The target was a bacterial polymerase nucleotidyl transferase domain-containing protein.

Target sequence: MIMLIEKNKTHLEELCKKYHVQKLELFGSAVTNNFDPANSDLDFLVQFQPLNQGELFAFYFDFLNDLRSLFGLKIDLITLESVNNPHLKIAIAPQRKTLYAA

Starting nanobody, numbered sequentially along the chain: QVKLEESGGGLVQAGGSLRLSCAASERIGRYYYDAWFRQAPGAEREFVAVISWPEGDTYYADSVKGRFTISRDNAKVTVYLQMNNLKREDTAVYFCAVLIPYEYTGWFSFYEYWGQGTQVTVSS

A model of the two together, with the target as the first chain:
Amino acid sequence: MIMLIEKNKTHLEELCKKYHVQKLELFGSAVTNNFDPANSDLDFLVQFQPLNQGELFAFYFDFLNDLRSLFGLKIDLITLESVNNPHLKIAIAPQRKTLYAA
Amino acid sequence: QVKLEESGGGLVQAGGSLRLSCAASERIGRYYYDAWFRQAPGAEREFVAVISWPEGDTYYADSVKGRFTISRDNAKVTVYLQMNNLKREDTAVYFCAVLIPYEYTGWFSFYEYWGQGTQVTVSS
């Protein structure tokens, strides 16, 4: 896990609690030790606790904006609409790091 | 590239109304969202309202429900935010956004286009 994530871990956990995140994972270049700020985003995969439909949209973007402020980097945030979609495992990079689980 | 231009901001007394407009330079895809966000001084940008295309489904932040209405003029690619019963806590720079989903099966994210913002100031 890169130093930037570790340095901000407490604040990141507070954001996850604030926005009812069930699970947050890091993937992409940040987990492979090939992170290059000129060519790399921070890539997050988020699963939210059950929310009503409208709340999910609002919490997604407020969480995204808060992550941008916390890290000062380009953030790619990918969310799950369906918890039990088996094709997600195939479509997501095999190297992932869990940062938060409720 | 989609360009967004907000207008209609200004100074208004508490209890008053304002109507914000957001003009897009061109039509945006077949499936997208128009949204309003706001940012008060020293605060994070926060969600206000969203409307989907083509369905027209709307959703509002709890703090503005019943007071704000998002709508769209399909002929001119213009989105509006009607703000009624304004309160001092509504003071912020208001940004319009176009949010275009791109998807994997069961997962998605958004391309984002943002306006420059328009100031709304609510006085006592």

All structures and effects on binding were computed, not measured.

The first step made three substitutions in the binder's CDR3 loop: T105H, F108S and F110W. The starting design had no reliable placement on the target, so the old residues' contacts were unknown. Grafting the trio onto it loosened its predicted grip. The variant could not be placed either, which left the loss unexplained, and the starting design remained the baseline, the best so far.

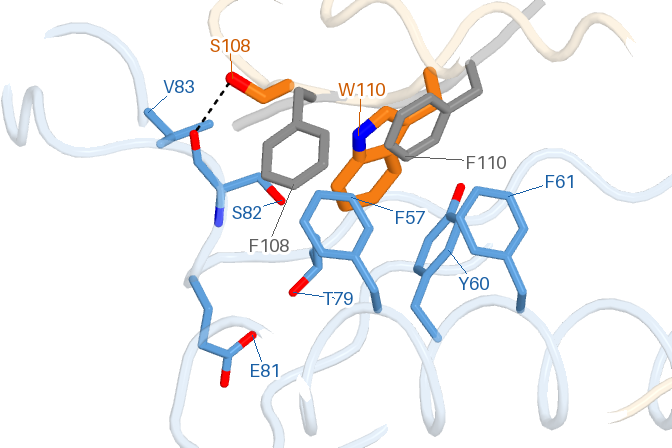
F108S and F110W, with old side chains in gray, new ones in orange and target residues, including F57, Y60, F61 and T79, in blue. Each close-up shows one of several predicted models, with close polar atoms joined by dashes; the text counts only contacts that most of the models share.

The next step paired Y104W with T105H, again at CDR3 positions with no known contacts. With both adopted, the target was predicted to be held more tightly, and this became the baseline. The binder now had a credible pose, although W104 made no consistent contact and H105 only grazed target L88. The pair may have helped by shaping the loop.

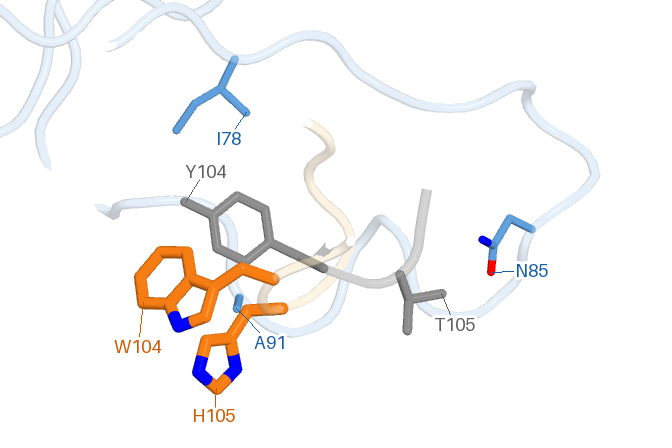
Y104W and T105H, shown with target I78, N85 and A91.

P101K replaced a CDR3 proline that had no lasting contact with the target. It went down as an improvement in predicted binding and was kept. The new lysine formed a salt bridge with target E81. Pairing opposite charges was a plausible source of the gain, though removing the rigid proline may also have let the loop settle differently.

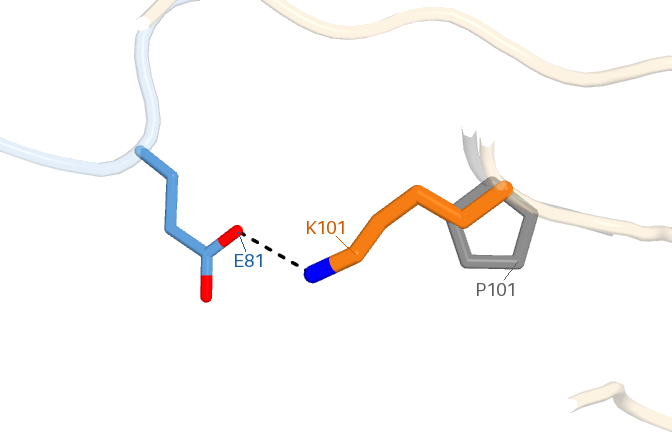
P101K, shown with target E81.

Y102E and W107L came together in CDR3. Y102 had no regular partner, while W107 lay against target L45, Q47, I78, T79, L80 and I92. Following these substitutions, predicted binding was greatly reduced. E102 found no partner either, and the smaller L107 kept the hydrophobic contacts but gave up target Q47 and T79. Binder S109 also lost its hydrogen bonds to target Y60 and the backbone of L77, suggesting that one or both changes had disturbed the loop more widely.

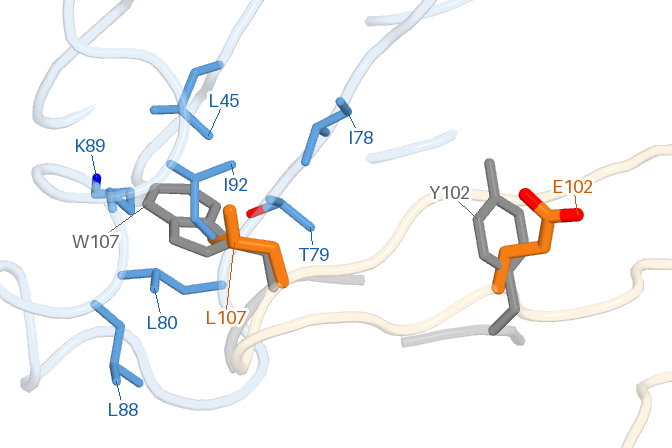
W107L and Y102E, with target residues including L45, I78, T79, L80 and I92.

A35V altered a CDR1 residue with no stable contact, and Y59R a CDR2 tyrosine that rested on target G54. What the pair did to this binder was lower its predicted affinity. The nanobody took a different pose, with V35 against target L88 and A91, and R59 touching target P94 and hydrogen bonding to the backbone of A91. These new contacts apparently did not make up for leaving the earlier arrangement.

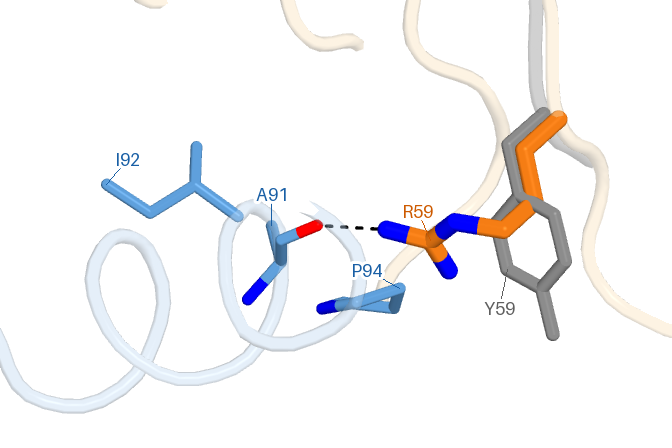
Y59R with target A91, I92 and P94, the old binder laid onto the new pose.

Y59R was then combined with L99I. Binder Y59 sat on target G54, and L99, in CDR3, on the rings of target F57 and F61. Adding both to the baseline sharply loosened its modelled grip, and no dependable pose remained. Isoleucine branches closer to the backbone than leucine and may have fitted those rings poorly, but the charged arginine could equally have been responsible.

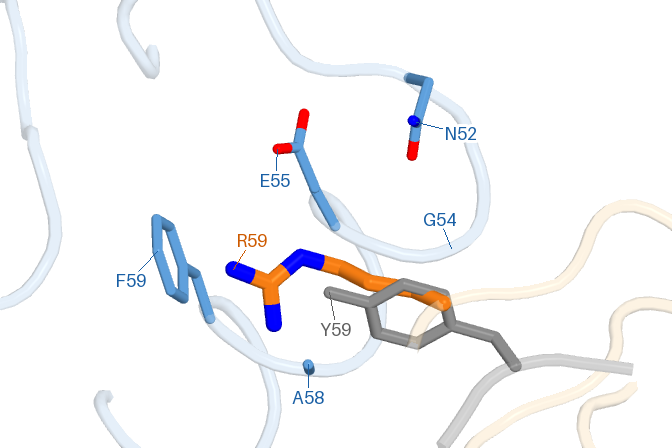
Y59R, with target residues including N52, G54, E55 and A58.

F110W alone enlarged a CDR3 residue nestled against target F57, Y60 and F61. Were it adopted, the target would be expected to be held more weakly, so the baseline stood. Tryptophan touched the same aromatic residues, and the contacts did not explain the loss. The larger ring may have fitted less comfortably in this version of the binder.

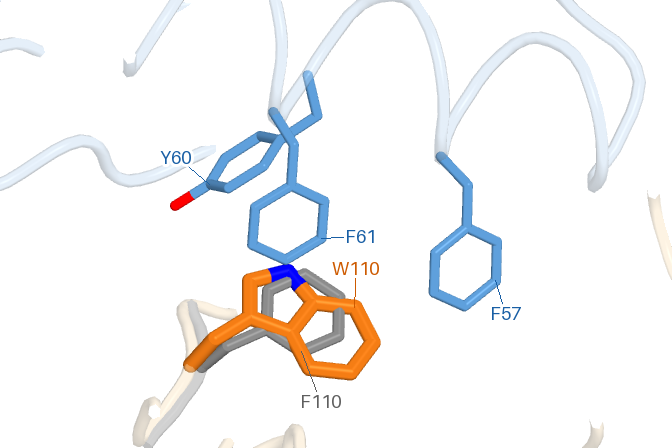
F110W, shown with target F57, Y60 and F61.

A35F and G106S enlarged two small binder residues. A35 had no persistent contact, and G106, in CDR3, brushed target L80, E81 and L88. The result was a large predicted regression from the baseline, with no trustworthy placement. The phenyl ring may have crowded its surroundings, or serine may have restricted a backbone that relied on glycine's freedom.

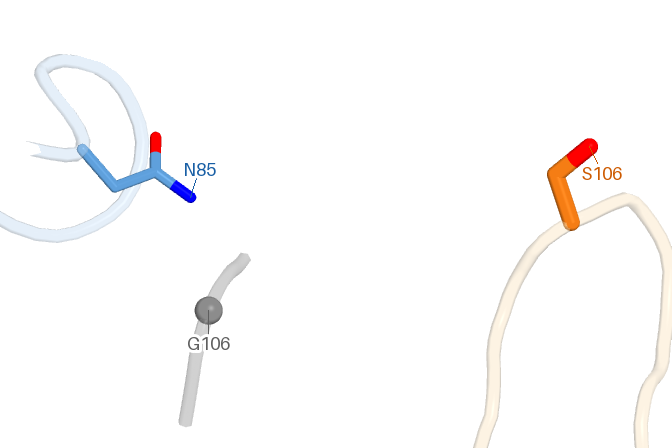
G106S with target N85, the variant laid onto the earlier design's pose.

F108S removed a CDR3 ring that lay across target T79, L80 and E81, at a position whose backbone hydrogen bonded to that of T79. Following this single substitution, computed binding fell steeply and the pose became uncertain. Serine could in principle make the same backbone bond, so the ring probably mattered in its own right, burying surface and steadying the loop against the target's strand.

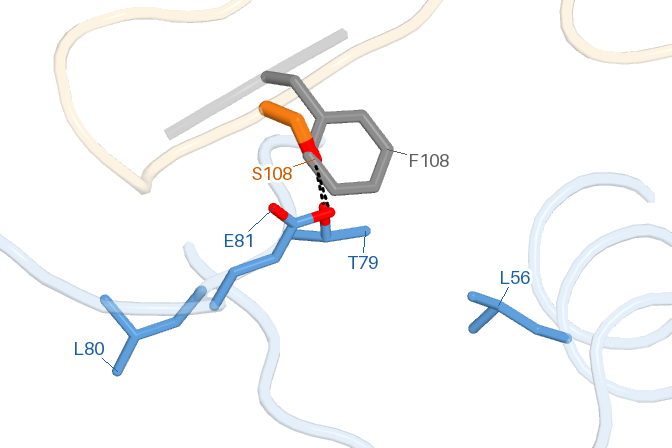
F108S, shown with target L56, T79, L80 and E81.

The next step joined Y59R to G106F, replacing the tyrosine on target G54 and the glycine that skimmed target L80, E81 and L88. Their effect on the binder was to lower its predicted affinity severely. The variant had no convincing pose. A bulky ring may not have fitted where the loop ran close to the target, although its effect could not be separated from the arginine's.

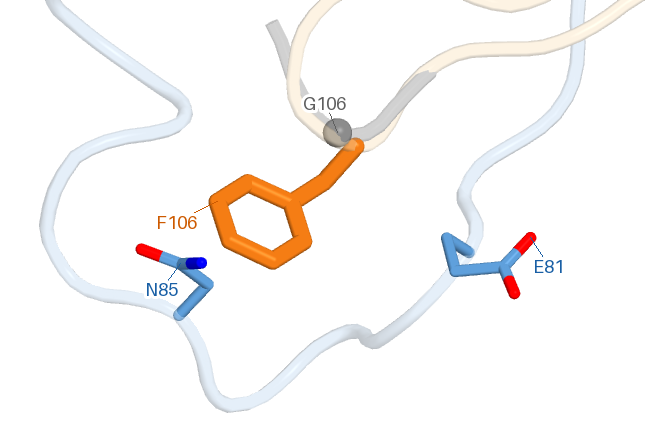
G106F, shown with target E81 and N85.

H105G and W107L shrank two CDR3 side chains. H105 had only light contact with target L88, whereas W107 covered the patch around target L45, I78, L80 and I92. Grafting both onto the baseline improved its predicted grip, and they were carried forward. G105 lightly touched target L88 and K89, while L107 settled against target I78, L80, I90 and I92. The same leucine had fared badly alongside Y102E, so its company mattered. Glycine may have freed the loop to seat an aliphatic side chain in this hydrophobic patch.

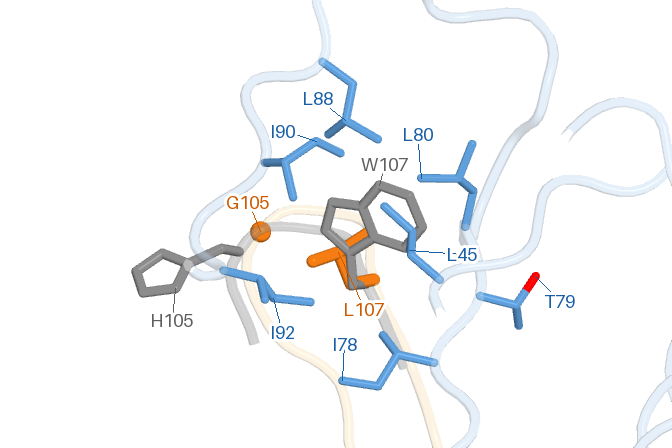
W107L and H105G, with target residues including I78, L80, L88, I90 and I92.

V50W in CDR2 arrived with L107M and F110W in CDR3. V50 touched target F57, L107 occupied the patch around target I78 and L80, and F110 met target F57, Y60 and F61. With all three adopted, the target was expected to be held more tightly, making this the new baseline.

W50 reached target G54 as well as F57, M107 lay on target I78, L80 and I92, and W110 kept the same aromatic partners. Elsewhere, binder A35 gained contact with target F57, binder Y59 traded target Q53 for E55, and binder F108 lost target L80. Fuller hydrophobic coverage around F57 may have helped, but no single substitution could be credited, particularly as F110W alone had been unfavorable.

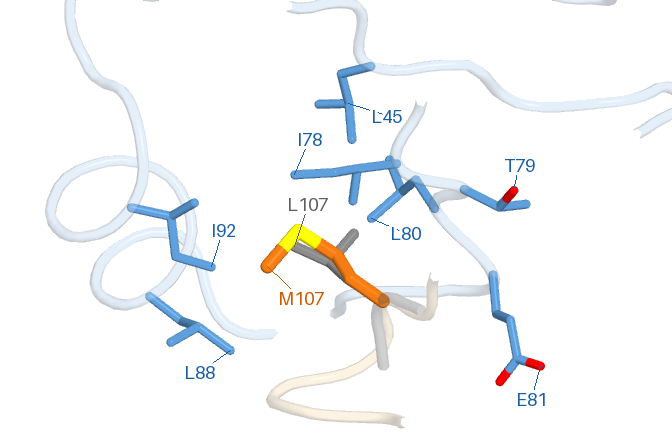
L107M, with target residues including L45, I78, L80 and I92.

Y33W, L99M and F108H followed. Y33, in CDR1, leaned on target F57, and L99 on target F57 and F61. F108 contacted target L56, T79 and E81 and retained its backbone bond to T79. This combination marked a major regression in modelled binding and could not be placed reliably. Swapping phenylalanine for the more polar histidine may have repeated the trouble with F108S, though the other changes could have upset the fit around target F57.

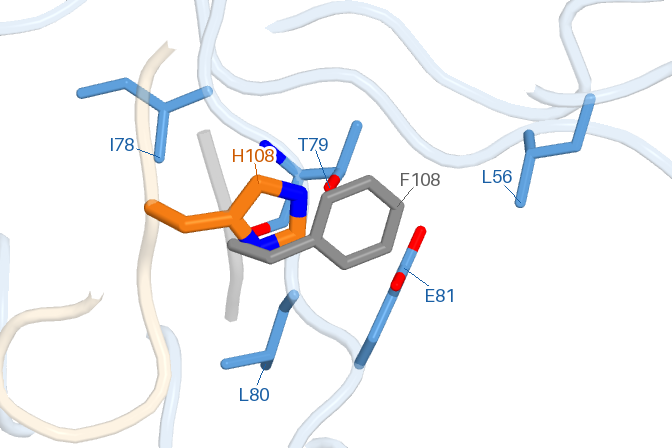
F108H, shown with target L56, I78, T79, L80 and E81.

Y33G, L99R and W104G changed the same neighbors of target F57, along with a CDR3 tryptophan that by now rested on target I78. After these substitutions, predicted binding was much reduced, and no clear pose emerged. The glycines removed aromatic surface, while arginine put a charge where leucine had met nonpolar rings. Any of these could have been costly.

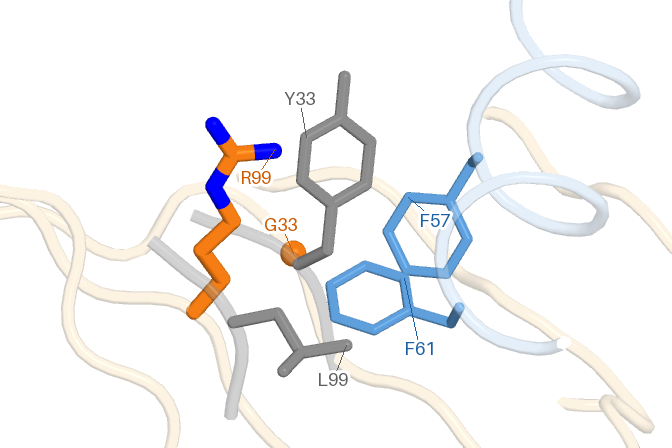
L99R and Y33G with target F57 and F61, the variant laid onto the earlier design's pose.

K101I, G106H and W110L all fell in CDR3. In this baseline K101 only grazed target E81, G106 made a backbone-to-backbone hydrogen bond with that residue, and W110 pressed on target F57, Y60 and F61. What the trio did was cut predicted affinity drastically, leaving the pose unresolved. Histidine may have obstructed the close approach of the backbones, and leucine may have covered the aromatic cluster poorly, but the three effects were not separated.

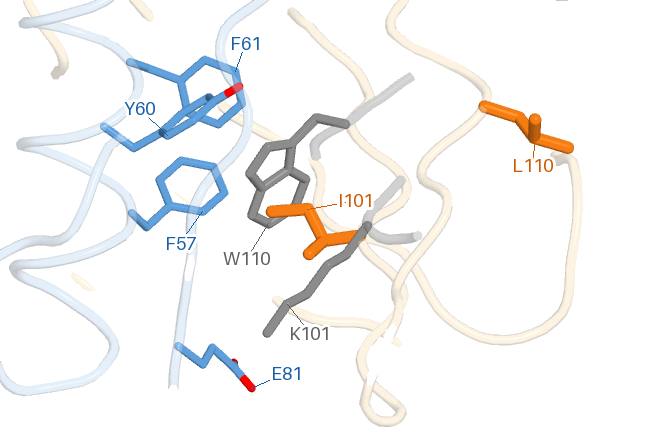
W110L and K101I with target F57, Y60, F61 and E81, the variant laid onto the earlier design's pose.

G105V added a branched side chain at a CDR3 position that just reached target L88. Grafting it onto the baseline loosened the computed grip. Valine made only glancing contact with target N85 and L88, so it probably restricted the loop while burying little in return.

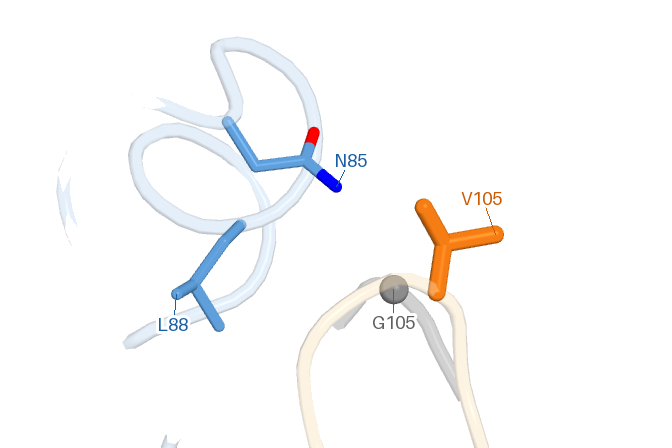
G105V, shown with target N85 and L88.

M107L and F108S altered adjacent CDR3 residues, the first lying on target I78, L80 and I92 and the second on target L56, T79 and E81. Had they been adopted, the target would have been held far more weakly, according to the prediction. No reliable pose was found. Leucine had served at position 107 in an earlier baseline, while F108S had been damaging alone, making the missing ring the likelier cause.

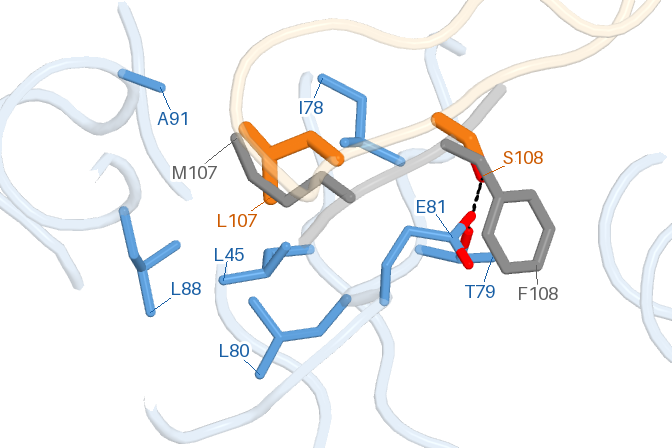
M107L and F108S, with target residues including I78, T79, L80 and E81.

The best design overall came from the twelfth step and differed from the start by V50W, P101K, Y104W, T105G, W107M and F110W. Its predicted binding was far better than the starting nanobody's, though confidence in the modelled interface was only moderate.

Final sequence: QVKLEESGGGLVQAGGSLRLSCAASERIGRYYYDAWFRQAPGAEREFVAWISWPEGDTYYADSVKGRFTISRDNAKVTVYLQMNNLKREDTAVYFCAVLIKYEWGGMFSWYEYWGQGTQVTVSS

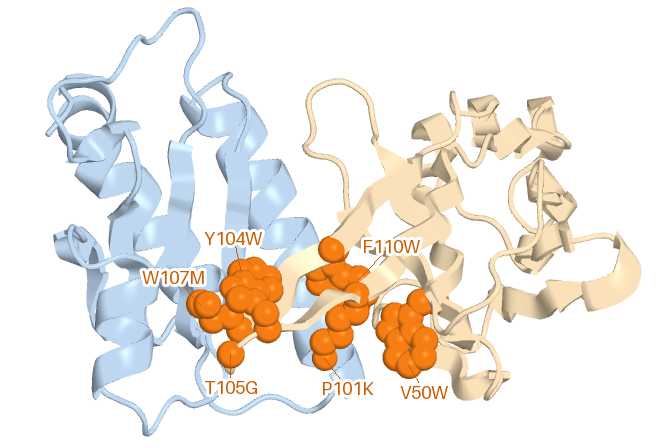
The whole final complex, with the target in pale blue, the binder in pale orange and side chains that differ from the start as orange spheres.

Against this target, the predictions favored a binder that covered two neighboring surfaces. One was the helix carrying target F57, Y60 and F61, met by aromatic or hydrophobic side chains at binder Y33, W50, L99 and W110, with support from A35 and framework residues F37 and F47. The other was the strand from target L77 to L80, together with nearby E81 and I92. There the favored binder had a hydrophobic residue at 107, phenylalanine at 108 and tryptophan at 104, with hydrogen bonds from S109 and the backbones of G106 and F108. Glycine was preferred at binder 105 and retained at 106. Among the binder's charged residues, lysine at 101 helped when introduced, although its salt bridge did not persist, and E112 paired with target R68.

The clearest thing to avoid was losing the ring of binder F108, followed by placing valine at 105. Every variant that replaced binder Y33, L99 or G106, or carried Y59R, also had weaker predicted binding, though those substitutions were only tried in combinations. At binder positions 107 and 110, the favored side chain depended on the accompanying changes, so size alone was a poor guide.